# Designing a minibinder against a divalent cation tolerance protein

An alanine, offering nothing but a methyl group, lay at the heart of the site on this divalent cation tolerance protein from Alphaproteobacteria. Around it were more alanines, with larger and often polar residues at the rim. Every structure and binding effect below was computed rather than measured, and could be mistaken.

Target sequence: MSLPSPETALFHGEPAYRVAVQVPEADEARLRAAILAADSLKYGDYDSVTFTTQPGIQRYRSLGTGRNAPSGGVVEVPCAELAFLVPRDPAVLTQVLQAIHQVHPYEEPVVVVTEALRTRHVPGSVEDNPNKFWNRPEADWVPGDLRTAGPAGDKS

Starting binder, 75 residues: GELEERKEEAMEAAAILLAIALPAAGLSIGDDEKTKKKVEELEERFDELWDESPDGDADYVLEEFGIAANEIANQ

Folding the sequences together gives this model.
């Protein structure tokens, strides 16, 4: 069953692949660099869009049939999950997965790809909405070094 | 010294990023003069990013280089 593609005055659906890769924290930045070299990870008016979890615990047992000796029991290692969306285009997906496998420190990286629907906002649809950041003071949402008045000159 | 060793390691990692970005854009290093100029531009970009990183922060340099490699390869 294919995912629905809902459309309203606020947003529309856009097909994508969601890619999630488990990676040690120390290797996450270099893996992210390799992914970005393969695809800009564009999301509307933004690019380089990723999400990385706090590290969790990856568990496995080495069977001794690969490069690692048998571990005897389950080992635990800290590991984060890096997730992002690419267009629903098999060629783009292949390039990104190749980049991951080239740079990831594991012999067998854990990578899961799912078909996804992502939402895209309809420009202008919520311009006057008081919940939106651009209808709030800049201090609520603009980093100090990017504010129009500057961090030292901001009025209270 | 230690900073020079880190730069050499980062350069090797950057070469991998270049090898990722060019094929993703449909290019190969031996194709034509346009591709060779892109490689030269990216080599200069790496040195600029490294010099801008006074602490030798390889992760920052490599993330910025990956973004730049994708942009330049697709120009």
């Amino acid at each position: 069953m294919s995912l629905p593609s809902p459309e309203t005055a606020l947003f529309h659906g856009e097909p994508a692949y969601r890619v999630a890769v488990q990676v040690p924290e120390a290797d996450e930045a270099r893996l992210r660099a390799a992914i970005l070299a393969a695809d800009s990870l564009k999301y509307g008016d933004y690019d380089s869009v990723t999400f990385t979890t706090q590290p969790g615990i990856q568990r496995y047992r080495s069977l001794g049939t690969g490069r690692n000796a048998p571990s005897g029991g389950v080992v635990e290692v800290p590991c984060a999950e890096l997730a992002f969306l690419v267009p629903r285009d098999p060629a783009v997906l292949t390039q990104v997965l190749q980049a991951i496998h080239q740079v990831h420190p594991y012999e067998e990286p854990v990578v899961v790809v799912t078909e996804a629907l992502r939402t895209r906002h309809v420009p202008g649809s919520v311009e006057d909405n008081p919940n939106k950041f651009w209808n709030r003071p800049e201090a609520d949402w603009v980093p100090g070094d990017l504010r129009t008045a500057g961090p030292a000159g901001d009025k209270s | 010294g230690e900073l020079e060793e880190r730069k050499e390691e980062a350069m090797e990692a950057a070469a991998i990023l270049l090898a990722i970005a060019l094929p993703a854009a449909g290019l190969s290093i031996g194709d034509d003069e346009k591709t060779k100029k892109k490689v030269e531009e990216l080599e200069e970009r790496f040195d600029e990013l490294w010099d801008e990183s006074p602490d030798g922060d390889a992760d920052y340099v490599l993330e910025e280089f990956g973004i730049a490699a994708n942009e330049i390869a697709n120009q």

That central residue was the target's A37. From the binder's first helix, L17, I20, A21 and A24 covered a patch formed by target A33, A34, A37, A38, Q95 and A99. From its third helix, N70 hydrogen-bonded to the backbone of A37, I67 rested on target L36, and D59 and E63 formed salt bridges with target R30 and R32, respectively.

A script chose the mutations, applying each set to the running best.

## L17->I + A21->V

The predicted binding call for L17->I + A21->V was a large loss. Binder L17 had lain across target A33, A34 and A37, with binder A21 also against A37, but the mutant could not be placed reliably. Both new side chains branch at the beta carbon, close to the backbone, which may have crowded this flat surface.

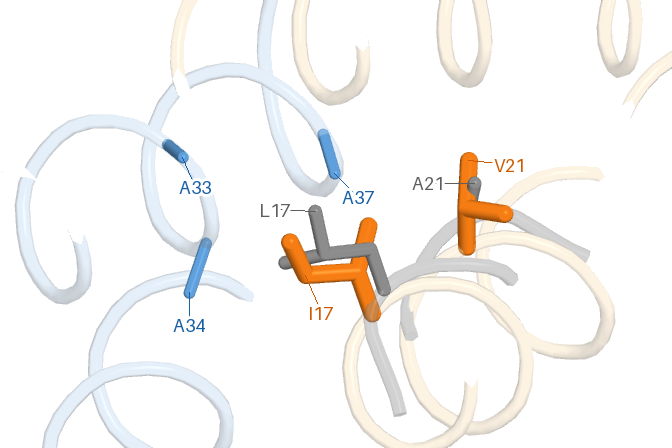
L17->I + A21->V near target A33, A34 and A37, with old side chains in gray, new ones in orange and target residues in blue. Only one of the repeated predictions is pictured each time, with dashes for its possible hydrogen bonds; the description keeps to bonds found in a majority of the models.

## L17->V + E63->M

Judged against the running best, L17->V + E63->M conferred much weaker predicted binding. Binder V17 reached only target A33, giving up A34 and A37, while M63 traded the salt bridge with target R32 for contact with L36. Binder A24 and L62 also lost touch with target Q95 and R30, respectively. Leucine's reach probably mattered at 17, although neither replacement there was tested alone.

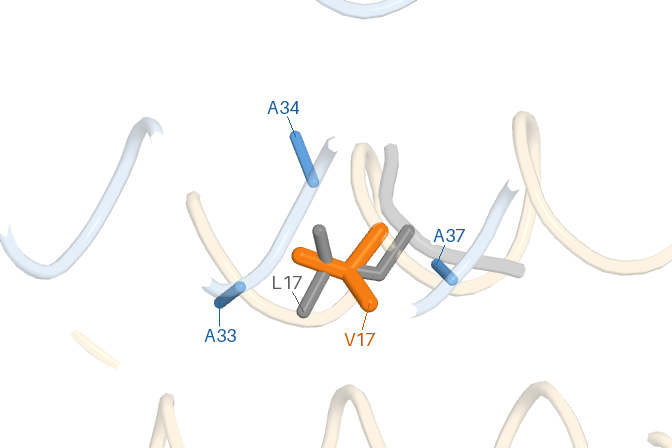
L17->V beside target A33, A34 and A37.

## I20->W

It seemed from the prediction that the I20->W mutant bound far less strongly than the running best. Binder I20 had bridged two target helices, touching A34, A37 and A38 on one and A99 on the other. With tryptophan, no dependable binding arrangement emerged, plausibly because the rigid indole was too large for that space.

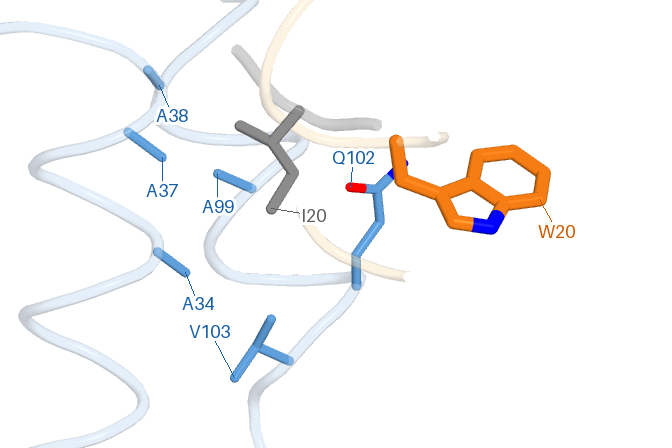
I20->W laid onto the earlier design's pose, with target A34, A37, A38, A99, Q102 and V103.

## A19->S

With A19->S, modelled binding came out stronger, and the mutant became the running best. Binder A19 had made no consistent contact, and S19 only grazed target Q102. A small hydroxyl group is reasonable beside a glutamine, but so light a touch did not clearly explain the gain.

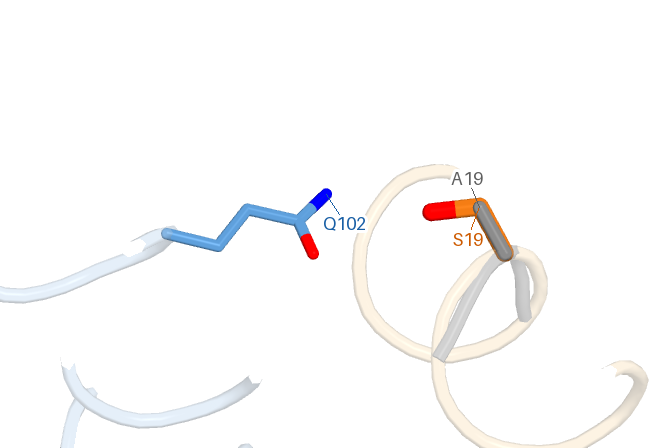
A19->S beside target Q102.

## I16->F

Mutated by I16->F, the binder was expected to bind less strongly. Binder I16 had brushed target Q102 and V103, and phenylalanine pressed on both more fully. However, binder I20 lost the contact it had by then made with Q102, and binder L62 left target R30. The ring may have improved its own fit at the expense of others.

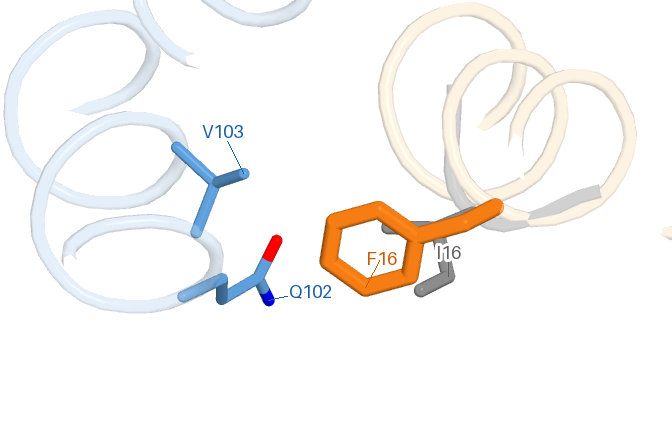
I16->F beside target Q102 and V103.

## E43->D

For E43->D, predicted affinity roughly matched that of the running best, which was retained. Position 43, on the binder's second helix, had no steady contact with the target in either form. Shortening an acid away from the interface, with its charge intact, apparently mattered little.

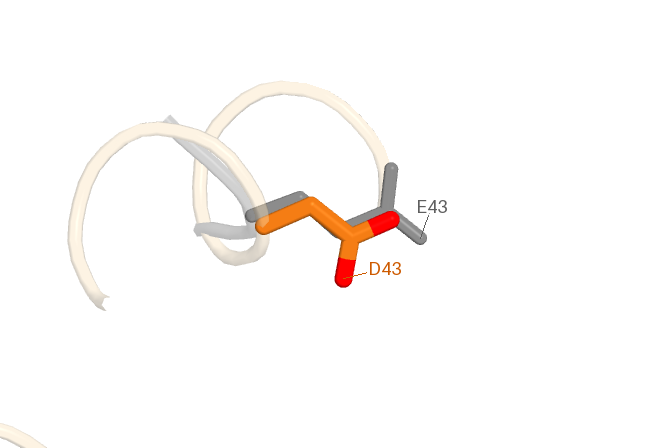
E43->D, with no target residue close enough to be drawn.

## I16->H + N70->V

The computed call for I16->H + N70->V was a large loss. Binder I16 had skimmed target Q102 and V103, while N70 had touched A37 and D39 and bonded to the A37 backbone. The mutant found no trustworthy placement. Valine cannot make that side-chain hydrogen bond, a likely cost, though the polar ring at 16 could also have contributed.

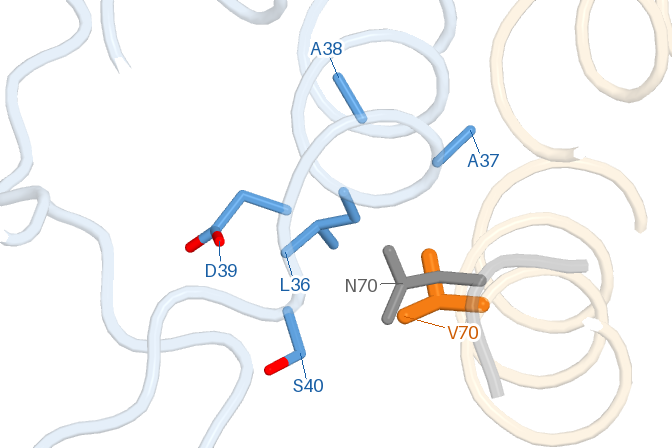
N70->V near target L36, A37, A38, D39 and S40.

## D59->E + E63->A

Against the running best, D59->E + E63->A diminished predicted binding. Binder residue 59, which by now touched only target A29, gained no partner by growing longer. A63 gave up the R32 salt bridge and the L36 contact that glutamate had made, merely grazing target R32 and A33. Binder N70 also lost target D39. Alanine probably left this stretch poorly covered, but the two effects could not be separated.

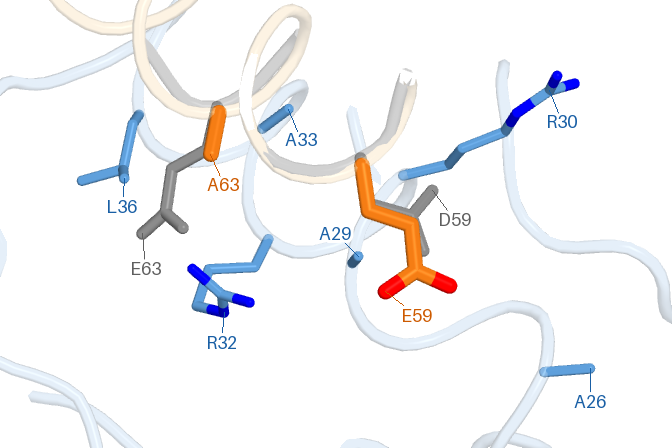
D59->E + E63->A near target A29, R30, R32, A33 and L36.

## I16->L + I20->M

The I16->L + I20->M mutant appeared, in the model, to bind less strongly than the running best. Binder L16 brushed target Q102 and V103 much as isoleucine had. M20 kept target A34, A99 and Q102 and gained V103, but let go of A37 and A38. The flexible chain seemed to have exchanged the centre of the site for its edge.

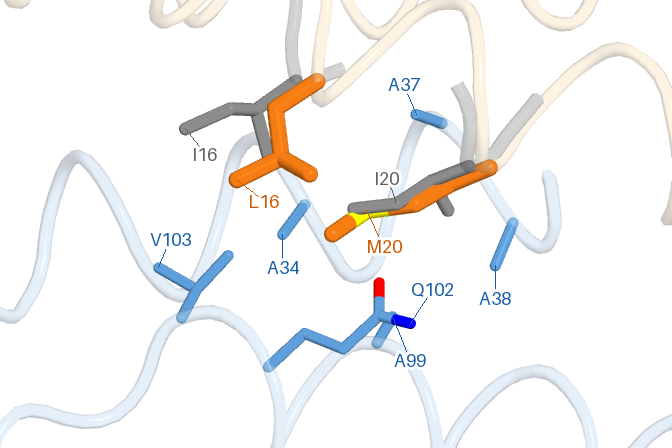
I16->L + I20->M among target A34, A37, A38, A99, Q102 and V103.

## P23->N + E63->L

With P23->N + E63->L, computed binding came out stronger, and both mutations were carried forward. Binder P23 had scarcely reached target Q95, whereas N23 hydrogen-bonded to it. Removing proline may also have eased the first helix. L63 sat lightly against target R32, A33 and L36 without the salt bridge, and binder N70 lost target D39. The bridge was evidently dispensable in this combination, although neither mutation could claim the gain alone.

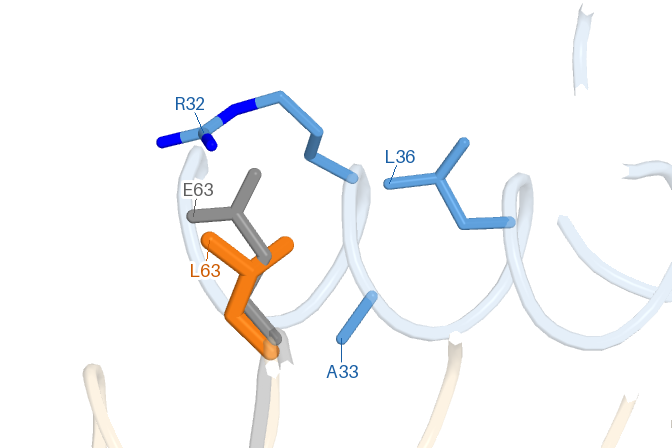
E63->L beside target R32, A33 and L36.

## I20->P + I67->V

Once mutated by I20->P + I67->V, the binder was predicted to bind far less strongly. Binder P20 kept only target A99, abandoning A34, A37, A38 and Q102, and the bond from binder N23 to target Q95 vanished. V67 still rested on target L36. Proline was the likelier cause, since it both shrank a central side chain and removed a backbone hydrogen-bond donor from the helix.

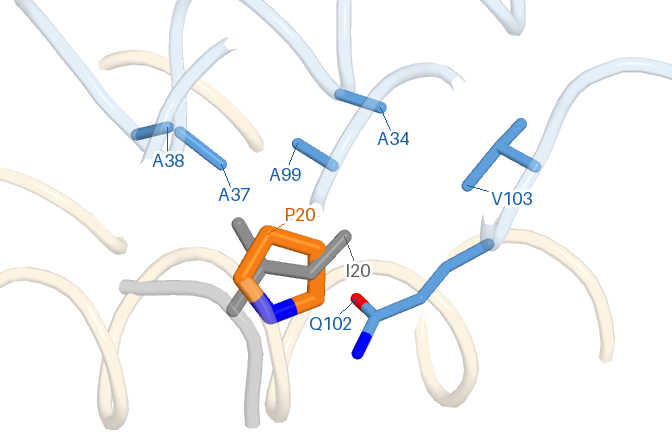
I20->P among target A34, A37, A38, A99, Q102 and V103.

## D59->E + L63->M

For D59->E + L63->M, predicted affinity decreased relative to the running best. Binder E59 again met only target A29. M63 leaned more firmly than leucine on target R32 and A33 but no longer reached L36. These small shifts offered no clear explanation.

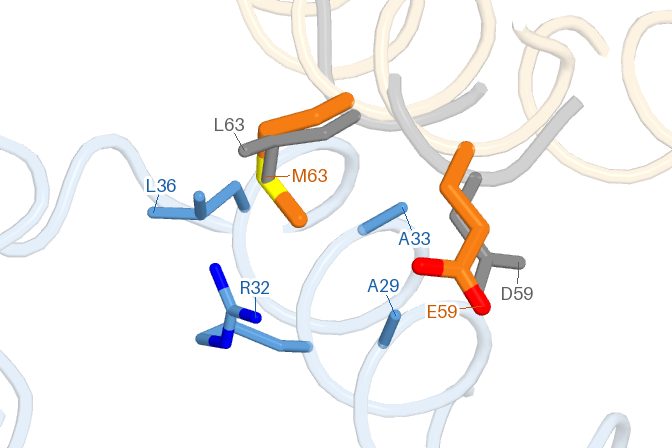
D59->E + L63->M near target A29, R32, A33 and L36.

## G66->I + N70->T

The modelled call for G66->I + N70->T was a large loss. Binder G66 had lain just within reach of target A33, L36 and A37, and the mutant could not be positioned with confidence. Isoleucine may have obstructed the close approach that glycine allowed. Threonine, though polar, may also have been too short to replace the bond from binder N70 to the A37 backbone.

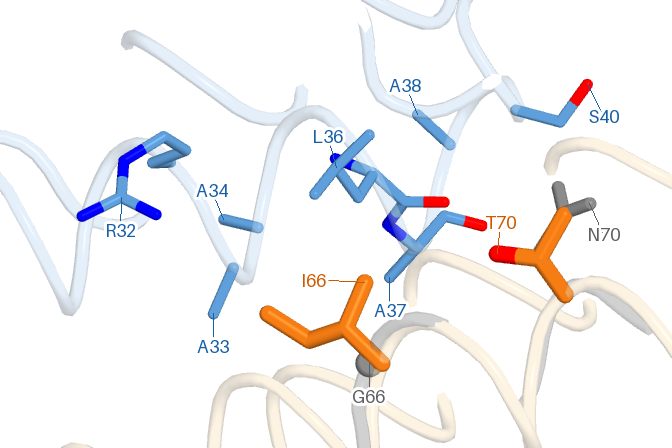
G66->I + N70->T laid onto the earlier design's pose, near target A33, L36, A37 and A38.

## A13->F + L62->A

Judged against the running best, A13->F + L62->A improved predicted binding, and the mutant took its place. Binder A13 had made no lasting contact, but F13 reached target R30 and V103. An aromatic ring can lie against both an arginine side chain and a valine, extending the interface across the two target helices. Binder residue 62 grazed target A33 before and after. Its smaller size may have made room for the ring, but neither mutation was tried separately.

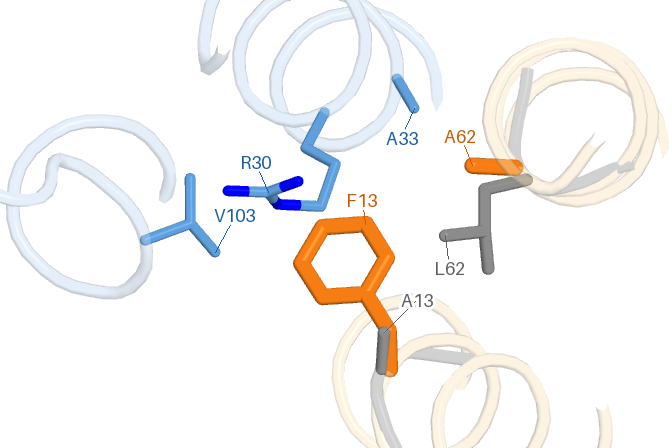
A13->F + L62->A near target R30, A33 and V103.

## I20->M + D59->E

It seemed from the calculation that the I20->M + D59->E mutant bound less strongly than the running best. Binder M20 again gained target V103 while releasing A37 and A38, and E59 stayed on target A29. Binder I16, which had settled against target Q102, lost that contact. The repeated pattern suggested that isoleucine fitted better at 20, although E59 had also appeared only in mutants predicted to be weaker.

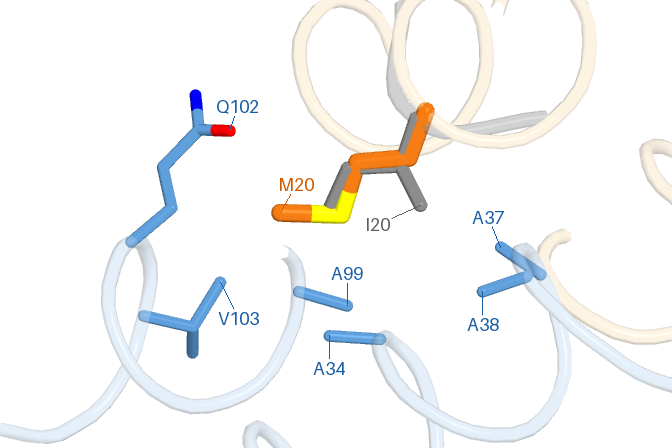
I20->M among target A34, A37, A38, A99, Q102 and V103.

## N23->S + L63->D

With N23->S + L63->D, predicted binding came out weaker than for the running best. The shorter binder S23 only brushed target Q95, without the hydrogen bond. Binder L63 had by now come to cover target A29, R32 and A33, and aspartate exchanged this for a salt bridge with R32. Binder I16 also lost target Q102. Pairing the charges did not offset these changes, perhaps because exposed salt bridges compete with water.

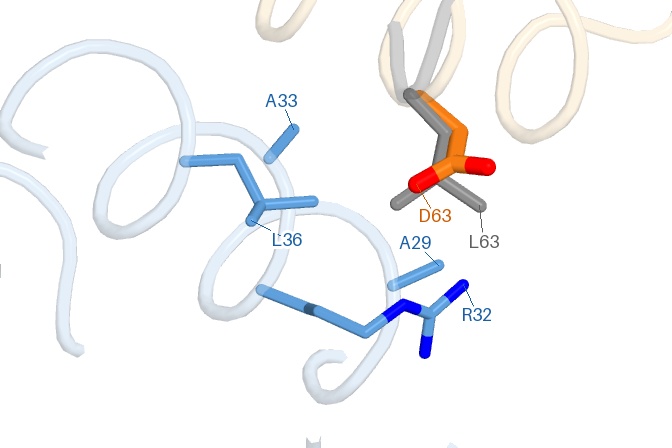
L63->D beside target A29, R32, A33 and L36.

## L63->Q + G66->F

Mutated by L63->Q + G66->F, the binder was expected to bind much less strongly. Glutamine replaced the nonpolar cover over target A29, R32 and A33, and phenylalanine occupied the position close to target A33, L36 and A37. No reliable complex resulted. As with isoleucine at binder position 66, crowding was a plausible but unisolated cause.

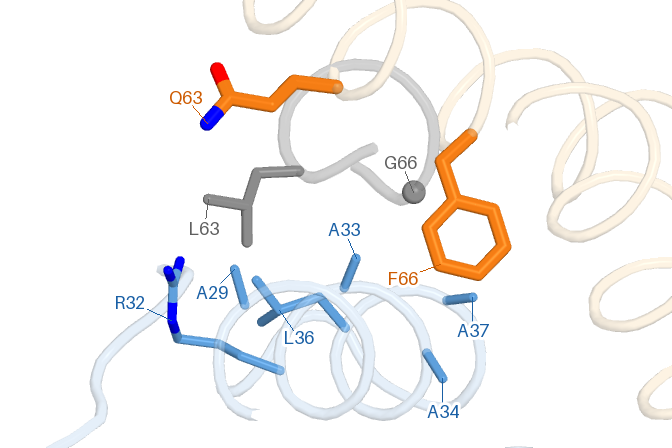
L63->Q + G66->F near target A29, R32, A33, L36 and A37.

## A24->L + N70->K

For A24->L + N70->K, computed affinity fell sharply relative to the running best. Binder L24 met target A38 and Q95, just as alanine had. K70 touched target A37, A38 and D39, but its backbone hydrogen bond went to A38 instead of A37. Binder A21 lost target A37, and binder N23 lost its bond to Q95. The larger side chains may have propped the surfaces apart.

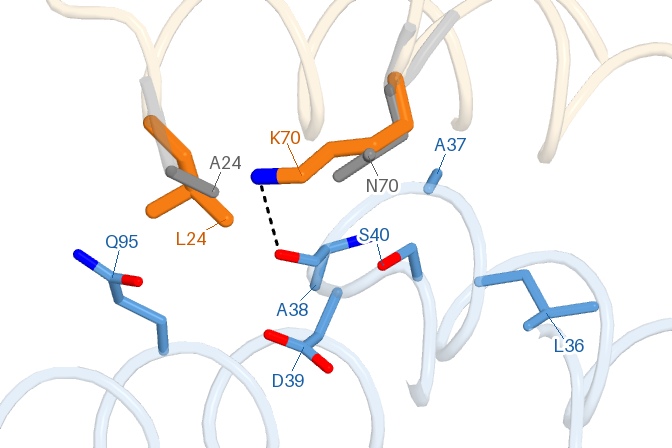
A24->L + N70->K near target L36, A37, A38, D39, S40 and Q95.

## What the target wanted from a binder

The best design overall carried A13->F + A19->S + P23->N + L62->A + E63->L. It was predicted to bind far better than the starting binder, with a confidently modelled interface.

Final binder: GELEERKEEAMEFAAILLSIALNAAGLSIGDDEKTKKKVEELEERFDELWDESPDGDADYVALEFGIAANEIANQ

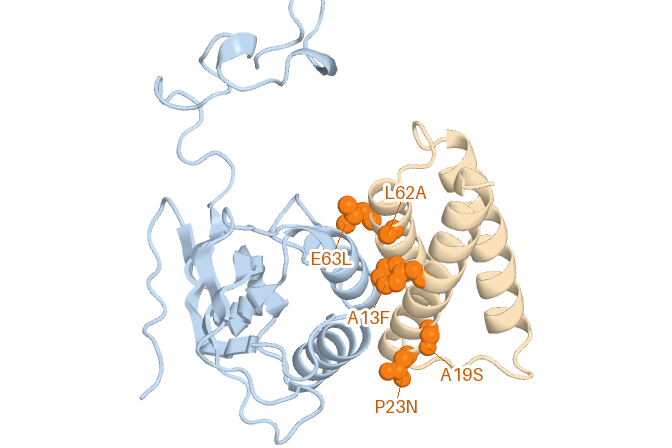
The whole final complex, with the target in pale blue, the binder in pale orange and the side chains that differ from the start as orange spheres.

The predictions favored closely fitted aliphatic side chains over the target's alanine patch. Binder L17 covered target A33, A34 and A37, I20 bridged the two target helices, and I67 rested on L36. Residues stayed small where the surfaces approached closely, at binder A21, A24 and G66. Neutral amides supplied the hydrogen bonds, from binder N70 to the target's A37 backbone and from N23 to Q95.

At the rim, the predictions favored an aromatic ring at binder 13 against target R30 and V103, accompanied by alanine at 62. They also favored isoleucine at 16 beside target Q102, serine at 19, aspartate at 59 beside target A29, and leucine at 63 over target A29, R32 and A33. Binder E71 remained near the like charge of target D47, and was never varied.

Since most mutations came in pairs, many individual preferences remained inferences. With that caution, the predictions argued against beta-branching at binder 17 and 21, a ring at 16, tryptophan, proline or methionine at 20, added bulk at 24 or 66, and giving up either asparagine's hydrogen bond.